# Tuning a nanobody against a bacterial carboxymuconolactone decarboxylase family protein

A loop glutamine stood out on the target, a bacterial protein of the carboxymuconolactone decarboxylase family. Its side-chain amide could both donate and accept hydrogen bonds, and polar residues of the starting design, a 124-residue nanobody, were gathered around it. All structures and binding outcomes described here were predicted by computer, and none was measured.

Target sequence: MKLPDTYRGVNARYPEVARAFQALGDAIHSAGPLTERERRLVKLAIAVGARLEGGVHSNARKCLYSGMQPDEVRQVALLALTTIGFPSMAAALTWIEDVIGSAKAGSHDAAAEPEEP

Starting nanobody: AVQLQASGGGFVQPGGSLRLSCAASGFTLSTYNMGWFRQAPGKEREFVSYINSNGDFIYYADSVKGRFTISRDNSKNTVYLQMNSLRAEDTATYYCAKLKKIGDILDPSGYDYWGQGTQVTVSS

Here is the predicted structure of the unmutated complex.
């Protein structure tokens, strides 16, 4: 018998919470005049500043899979340097490179981390 | 007006190879992100491969990874899809498309200009 996969199952175990969180994200996405491109870059920057590895992975994927170039995504981490310092910026850049490297290899590790709205 | 012309389809036996071309007129491909999609009879158009304008970000559908190779030649204003080890399930009409300024690279709705399709038929 296959063991439960609790890491992939967070949204499945708590579907009402997941649905509500997605709805909040959608409302925030539409609440102001920023373009989709601007919003994706800002959300990535917030995740970088908050040092959230999963958030950086999720938002970097959204940037890349919406057609942004890898160097645009890398620059978001670089821009944080003067605020969060070199070690934190370097960590965020490493997390961005995880996503870029995975995509170049032609595989998306879609089951590894939850999607942020 | 942007026009994309996909070509190079044909009839091939399983295990064979074909090279598809997507030529652009009315614009220069080197500044645009491009994708290949395919549609089998009775099915929805599905993602096959993506290449960004610089050629340094490439993505493949799992079903074709390792068998198909996307590339671009900016001097010929053309994107290619080399298809090796073809299987019956690869039979479809293949389309090339230009990504919107921002758009989901995996979803046909992310693309704003589509080439006319080229038929690929793989029969045993």
């Amino acid at each position: 018998m296959k063991l439960p996969d609790t890491y992939r199952g967070v949204n499945a175990r708590y579907p009402e919470v997941a649905r509500a969180f997605q709805a909040l994200g959608d409302a925030i996405h539409s609440a102001g005049p920023l373009t989709e491109r601007e919003r994706r870059l800002v959300k990535l920057a917030i995740a970088v500043g908050a040092r959230l590895e999963g958030g950086v992975h999720s938002n970097a994927r959204k940037c890349l899979y919406s057609g942004m170039q890898p160097d645009e995504v890398r620059q978001v981490a670089l821009l944080a340097l003067t605020t969060i310092g070199f070690p934190s910026m370097a960590a965020a850049l490493t997390w961005i490179e995880d996503v870029i490297g995975s995509a170049k290899a032609g595989s998306h590790d879609a089951a590894a981390e939850p999607e942020e709205p | 007006a942007v026009q994309l012309q996909a070509s190079g389809g044909g009839f091939v036996q399983p295990g064979g190879s074909l090279r598809l071309s997507c030529a652009a007129s009315g614009f220069t491909l080197s500044t645009y992100n491009m994708g290949w999609f395919r549609q089998a009879p009775g099915k929805e158009r599905e993602f096959v491969s993506y290449i960004n304008s610089n050629g340094d970000f490439i993505y493949y559908a799992d079903s074709v990874k390792g068998r198909f190779t996307i590339s671009r030649d900016n001097s010929k204003n053309t994107v290619y899809l080399q298809m090796n080890s073809l299987r019956a399930e690869d039979t479809a009409t293949y389309y090339c498309a230009k990504l919107k300024k921002i758009g989901d690279i995996l979803d046909p709705s992310g693309y704003d200009y589509w080439g006319q399709g080229t038929q690929v038929t793989v029969s045993s």

Residues are numbered sequentially along each chain, without an antibody numbering scheme. The glutamine was target Q69, and it formed hydrogen bonds with binder N33 in CDR1 and with N52 and S53 in CDR2. Further along CDR2, F57 lay against target L64, Y65, P70 and A103, while Y59 met target Y65 and H108. In CDR3, I102 rested on target E36, R37 and S66, and the main chain at G103 and I105 was hydrogen-bonded to that of target S66 and Y65, respectively. Each mutant was made from the best design so far, called the current lead.

1. The N52G, D56G, D104S mutant was predicted to be a far weaker binder than the starting design. Binder N52 had lain against target Q69 and hydrogen-bonded to it, whereas D56 in CDR2 and D104 in CDR3 had only grazed the target. The mutant could not be placed on the target with confidence. Loss of the N52 amide was a plausible cause, and the new glycines may also have loosened CDR2, but the three effects could not be separated.

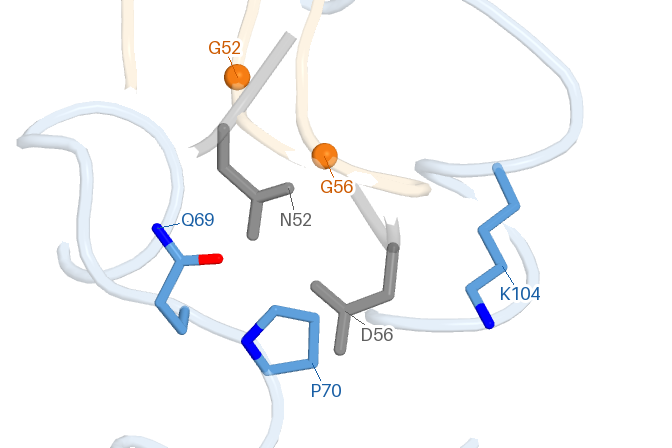
N52G and D56G near target Q69, P70 and K104, with old side chains in gray, new ones in orange and target residues in blue. Throughout, dashed lines are the polar contacts of just the one model drawn; some don't hold up in repeat predictions, and the text doesn't count them.

2. If tested, D56W with I102Q and G103H was expected to come out far behind the current lead. These changes put a bulky ring at the edge of the interface, made the hydrophobic contact at binder position 102 polar, and added a side chain where G103 had bonded to the backbone of target S66. No reliable complex emerged, and any of the three could have been responsible.

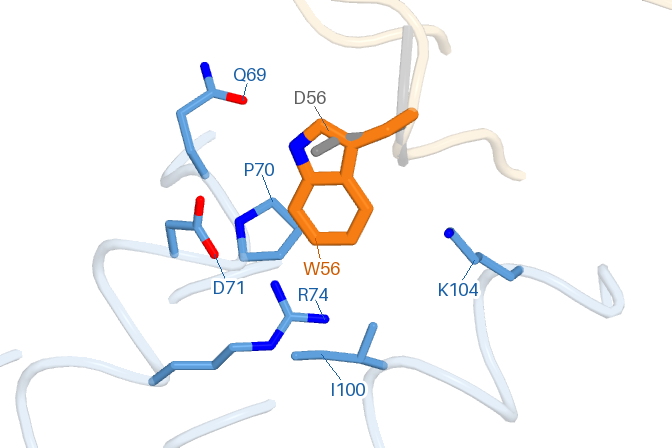
D56W, with the mutant overlaid on the earlier design's pose, near target Q69, P70, D71, R74, I100 and K104.

3. It seemed from the prediction that the S53R mutant bound the target more strongly than the current lead. In CDR2, the serine's hydrogen bond to target Q69 gave way to an arginine lying against the same residue. The longer side chain may have buried enough surface to outweigh the lost bond. S53R was carried forward.

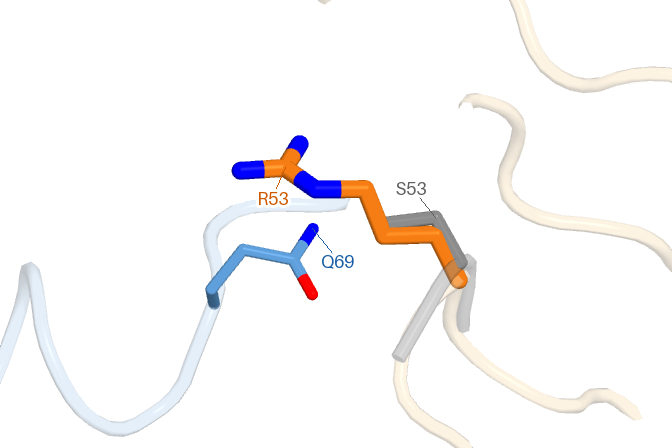
S53R beside target Q69.

4. The R53T, I102N, I105W mutant, modelled against the target, showed a large loss in affinity. In the current lead, binder R53 covered target Q69, I102 fitted against target E36, R37, S66 and M68, and I105 lay on target Y65 and S66. The mutant altered all of these side chains at once, and its position on the target became uncertain. Lost packing at 53 and 102 or crowding at 105 could each have contributed.

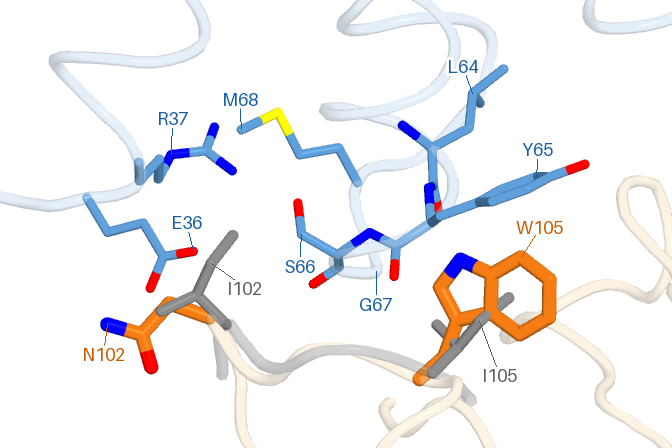
I105W and I102N, superimposed on the earlier design's pose, with target E36, R37 and L64 through M68.

5. R53S, I102N and D104S together were predicted to render the nanobody far less potent at binding than the current lead. No convincing binding mode was found. Serine at binder position 53 had supported a complex in the starting design, so that reversal alone seemed an insufficient explanation. Because D104 had only brushed target Y65, suspicion fell on the polar asparagine replacing the well-packed I102, although this change was not isolated.

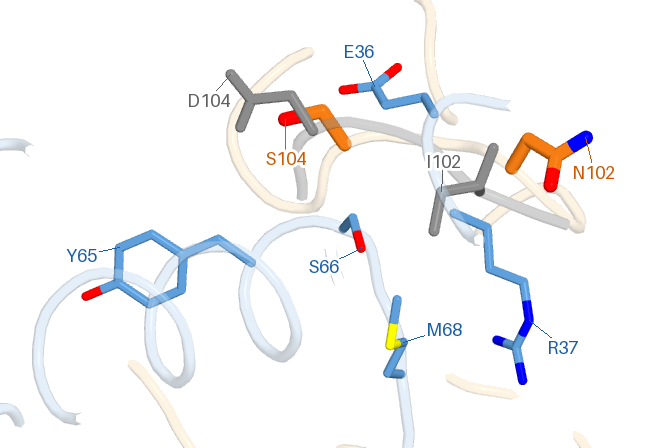
I102N and D104S near target E36, R37, Y65, S66 and M68.

6. Versus the current lead, L99N was computed to be about as good a binder. Leucine and asparagine at this CDR3 position both made only glancing contact with target S66 and G67. Elsewhere, binder F57 gained contact with target I100, while binder I102 lost its packing against target S66. Position 99 appeared to contribute little directly, and the change was not kept.

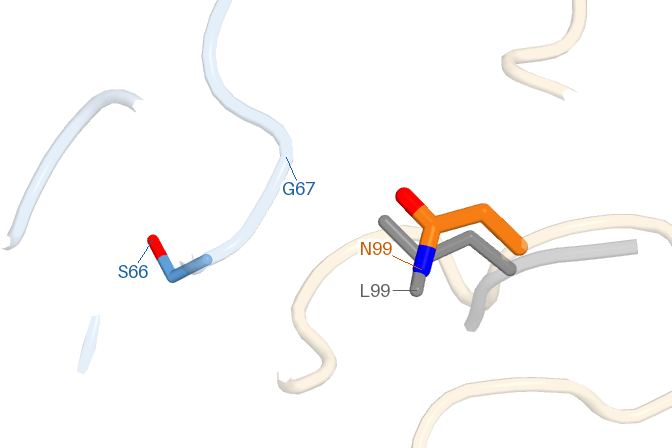
L99N beside target S66 and G67.

7. In a test, N52F was expected to finish far behind the current lead. The binder's asparagine had hydrogen-bonded to target Q69, which a phenyl ring cannot do in the same way, and the mutant had no dependable placement. The ring probably removed a useful polar partner and may also have been too large for the space.

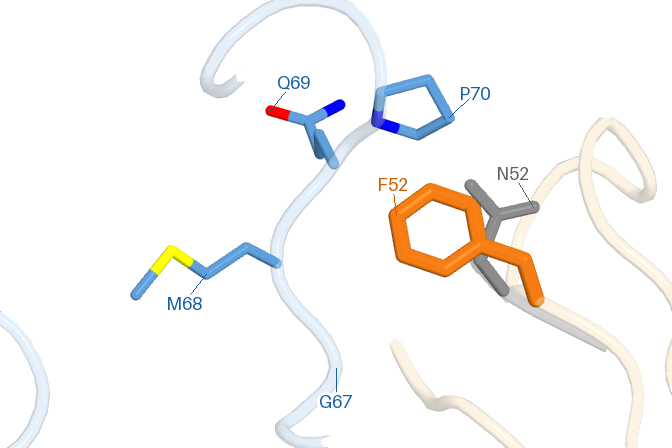
N52F near target G67, M68, Q69 and P70.

8. The Y50F, K101R, I102P mutant seemed, as modelled, to bind far less strongly than the current lead. Binder Y50 in CDR2 had scarcely reached target G67, and K101 in CDR3 had no consistent partner. Both of those changes were conservative, whereas proline replaced a packed side chain and would restrict the backbone just before the hydrogen bond from G103 to target S66. Proline was thus the likeliest cause, but neither a trustworthy structure nor a single mutant was available to confirm it.

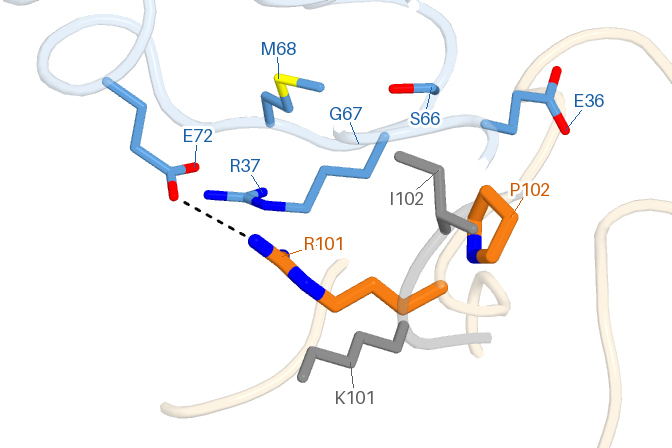
I102P and K101R near target E36, R37, S66, G67, M68 and E72.

9. For N33L, the computed result was a large loss in affinity. This CDR1 asparagine had hydrogen-bonded to both target Q69 and the backbone of target G67. Leucine is similar in size but has no polar side-chain atoms, and the mutant yielded no well-defined complex. The comparison suggested that the amide's chemistry mattered more than its bulk.

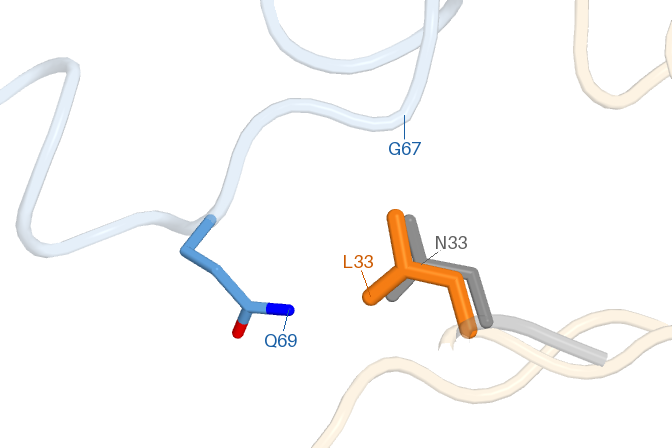
N33L beside target G67 and Q69.

10. R53Y, I58T and K101S were predicted to leave the nanobody much less potent at binding than the current lead. Of the binder residues replaced, only R53 had made substantial contact, with target Q69. I58 in CDR2 had merely skimmed target A103 and K104. A rigid tyrosine may have fitted less well than the flexible arginine, or the other changes may have disturbed their loops. With the mutant's placement unresolved, the contacts could not settle the question.

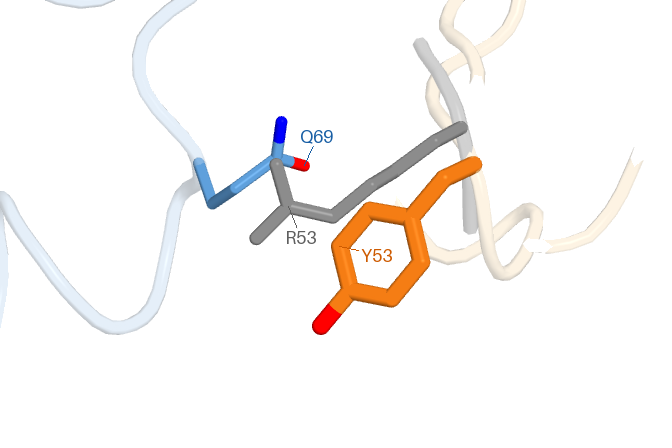
R53Y beside target Q69.

11. Compared with the current lead, N52S was predicted to be the weaker binder. The shorter serine hardly reached target Q69, and the hydrogen bond disappeared. Binder D56 also came close to target D71, bringing negative charges together. The penalty was smaller than for N52F, consistent with a site that had room for serine but needed asparagine's reach.

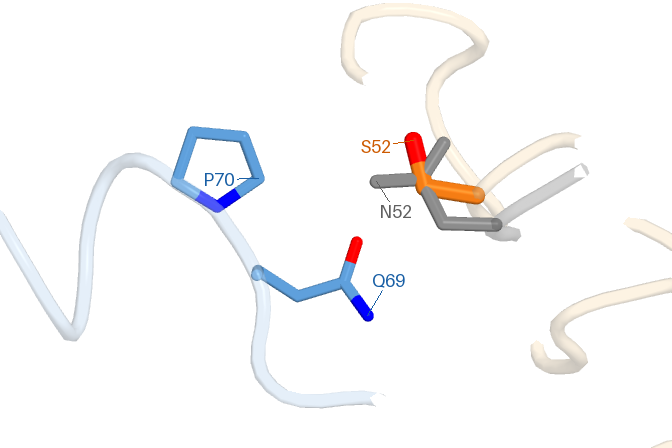
N52S near target Q69 and P70.

12. If put to the test, I102Y was expected to trail the current lead by a wide margin. The binder's isoleucine had nestled among target E36, R37, S66 and M68, but tyrosine kept only the packing against R37. As a single change, this showed that position 102 was sensitive in its own right. A broad, flat ring was apparently a poor match for that surface.

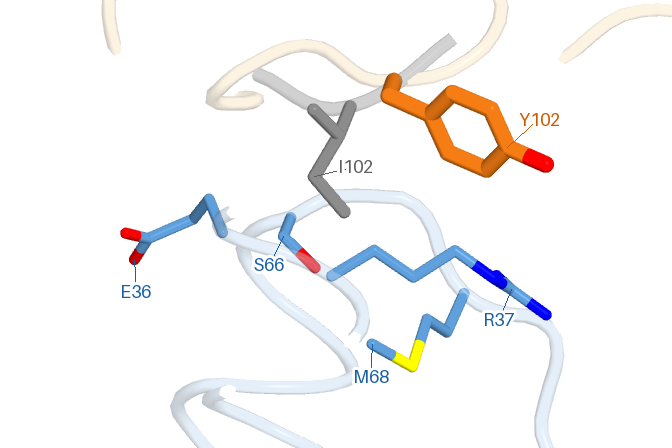
I102Y with target E36, R37, S66 and M68.

13. The modelled F57D mutant appeared to bind far less strongly than the current lead. The CDR2 phenylalanine had covered a largely nonpolar patch formed by target L64, Y65, P70 and A103. With aspartate, no credible arrangement of the two proteins was obtained. A short, charged side chain presumably covered little of the patch and would have been costly to remove from water.

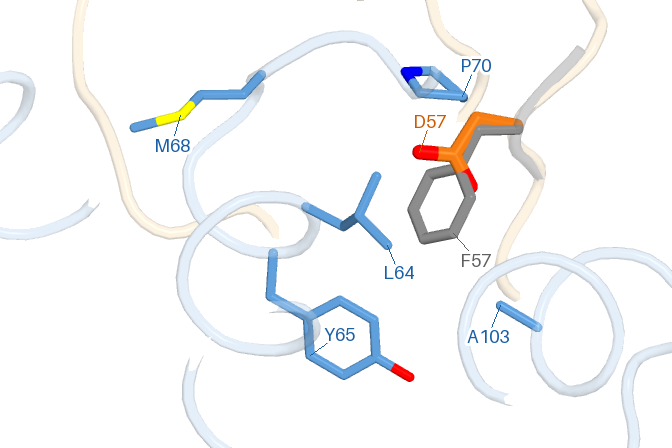
F57D, overlaid on the earlier design's pose, with target L64, Y65, M68, P70 and A103.

14. The N54G, I102M, L106F mutant, modelled against the target, showed a gain in affinity. Binder M102 preserved the packing against target E36, R37, S66 and M68, as a flexible hydrophobic chain readily could. In CDR3, F106 reached target Y65, where leucine had made no lasting contact, and binder F57 gained contact with target I100. Position 54 in CDR2 remained at the fringe of target Q69. The new aromatic contact was an attractive explanation, but no change could be credited alone. All three were carried forward.

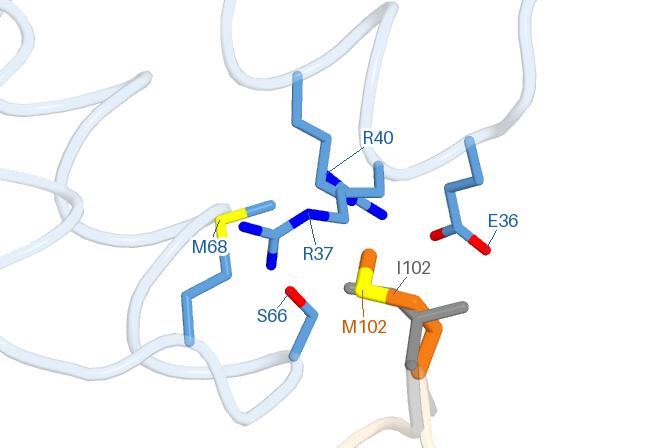
I102M with target E36, R37, R40, S66 and M68.

15. Y32D was predicted to leave the nanobody about as potent at binding as the current lead. Neither residue at this CDR1 position engaged the target consistently, which probably explained why so large a chemical difference was tolerated. Binder N52 lost its packing against target Q69 without evident cost. The change was not kept.

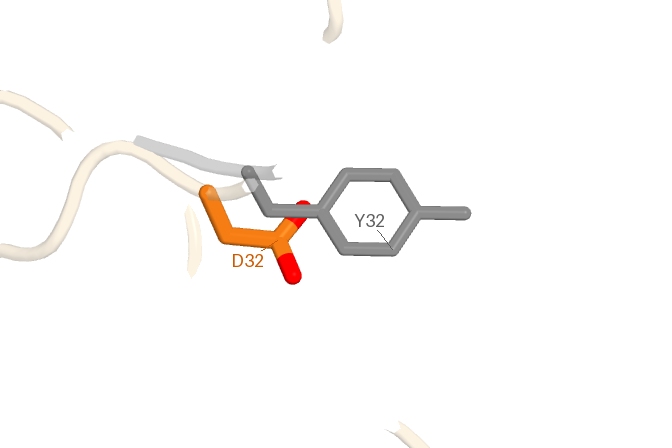
Y32D, with no target residue close enough to be drawn.

The best design overall was mutant 14, which carried S53R, N54G, I102M and L106F. It was predicted to bind far better than the starting nanobody, although confidence in its modelled interface was only moderate.

Final nanobody: AVQLQASGGGFVQPGGSLRLSCAASGFTLSTYNMGWFRQAPGKEREFVSYINRGGDFIYYADSVKGRFTISRDNSKNTVYLQMNSLRAEDTATYYCAKLKKMGDIFDPSGYDYWGQGTQVTVSS

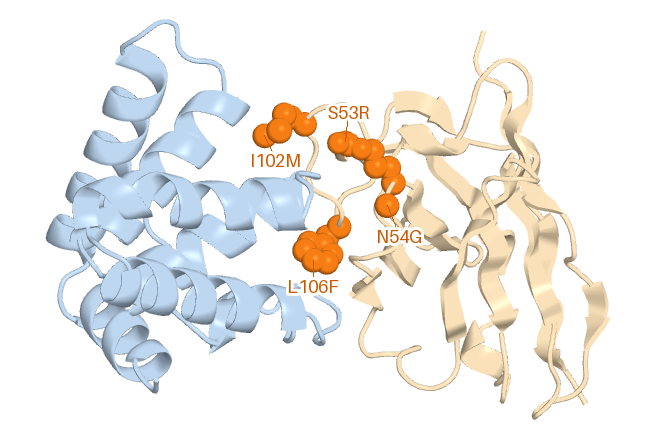
The whole final complex, with the target in pale blue, the binder in pale orange and the side chains that differ from the start as orange spheres.

Around target Q69, the predictions favored hydrogen-bonding asparagines at binder positions 33 and 52, with arginine preferred to serine at 53. On the neighboring nonpolar surface they favored an aromatic ring at binder position 57, and in the best design Y59, I105 and F106 joined it around target Y65. Position 102 was best served by a hydrophobic, nonaromatic side chain, isoleucine or methionine, even though its target partners included the charged E36 and R37. Beside it, binder G103 and I105 supplied main-chain hydrogen bonds to target S66 and Y65.

The predictions argued against removing the amide at binder position 33 or 52, placing an acidic residue at 57, or putting tyrosine at 102. Glutamine, asparagine and proline at 102 also looked unfavorable, although they appeared only alongside other changes. Positions 32 and 99, which made little or no contact, each tolerated a very different side chain but offered no predicted gain.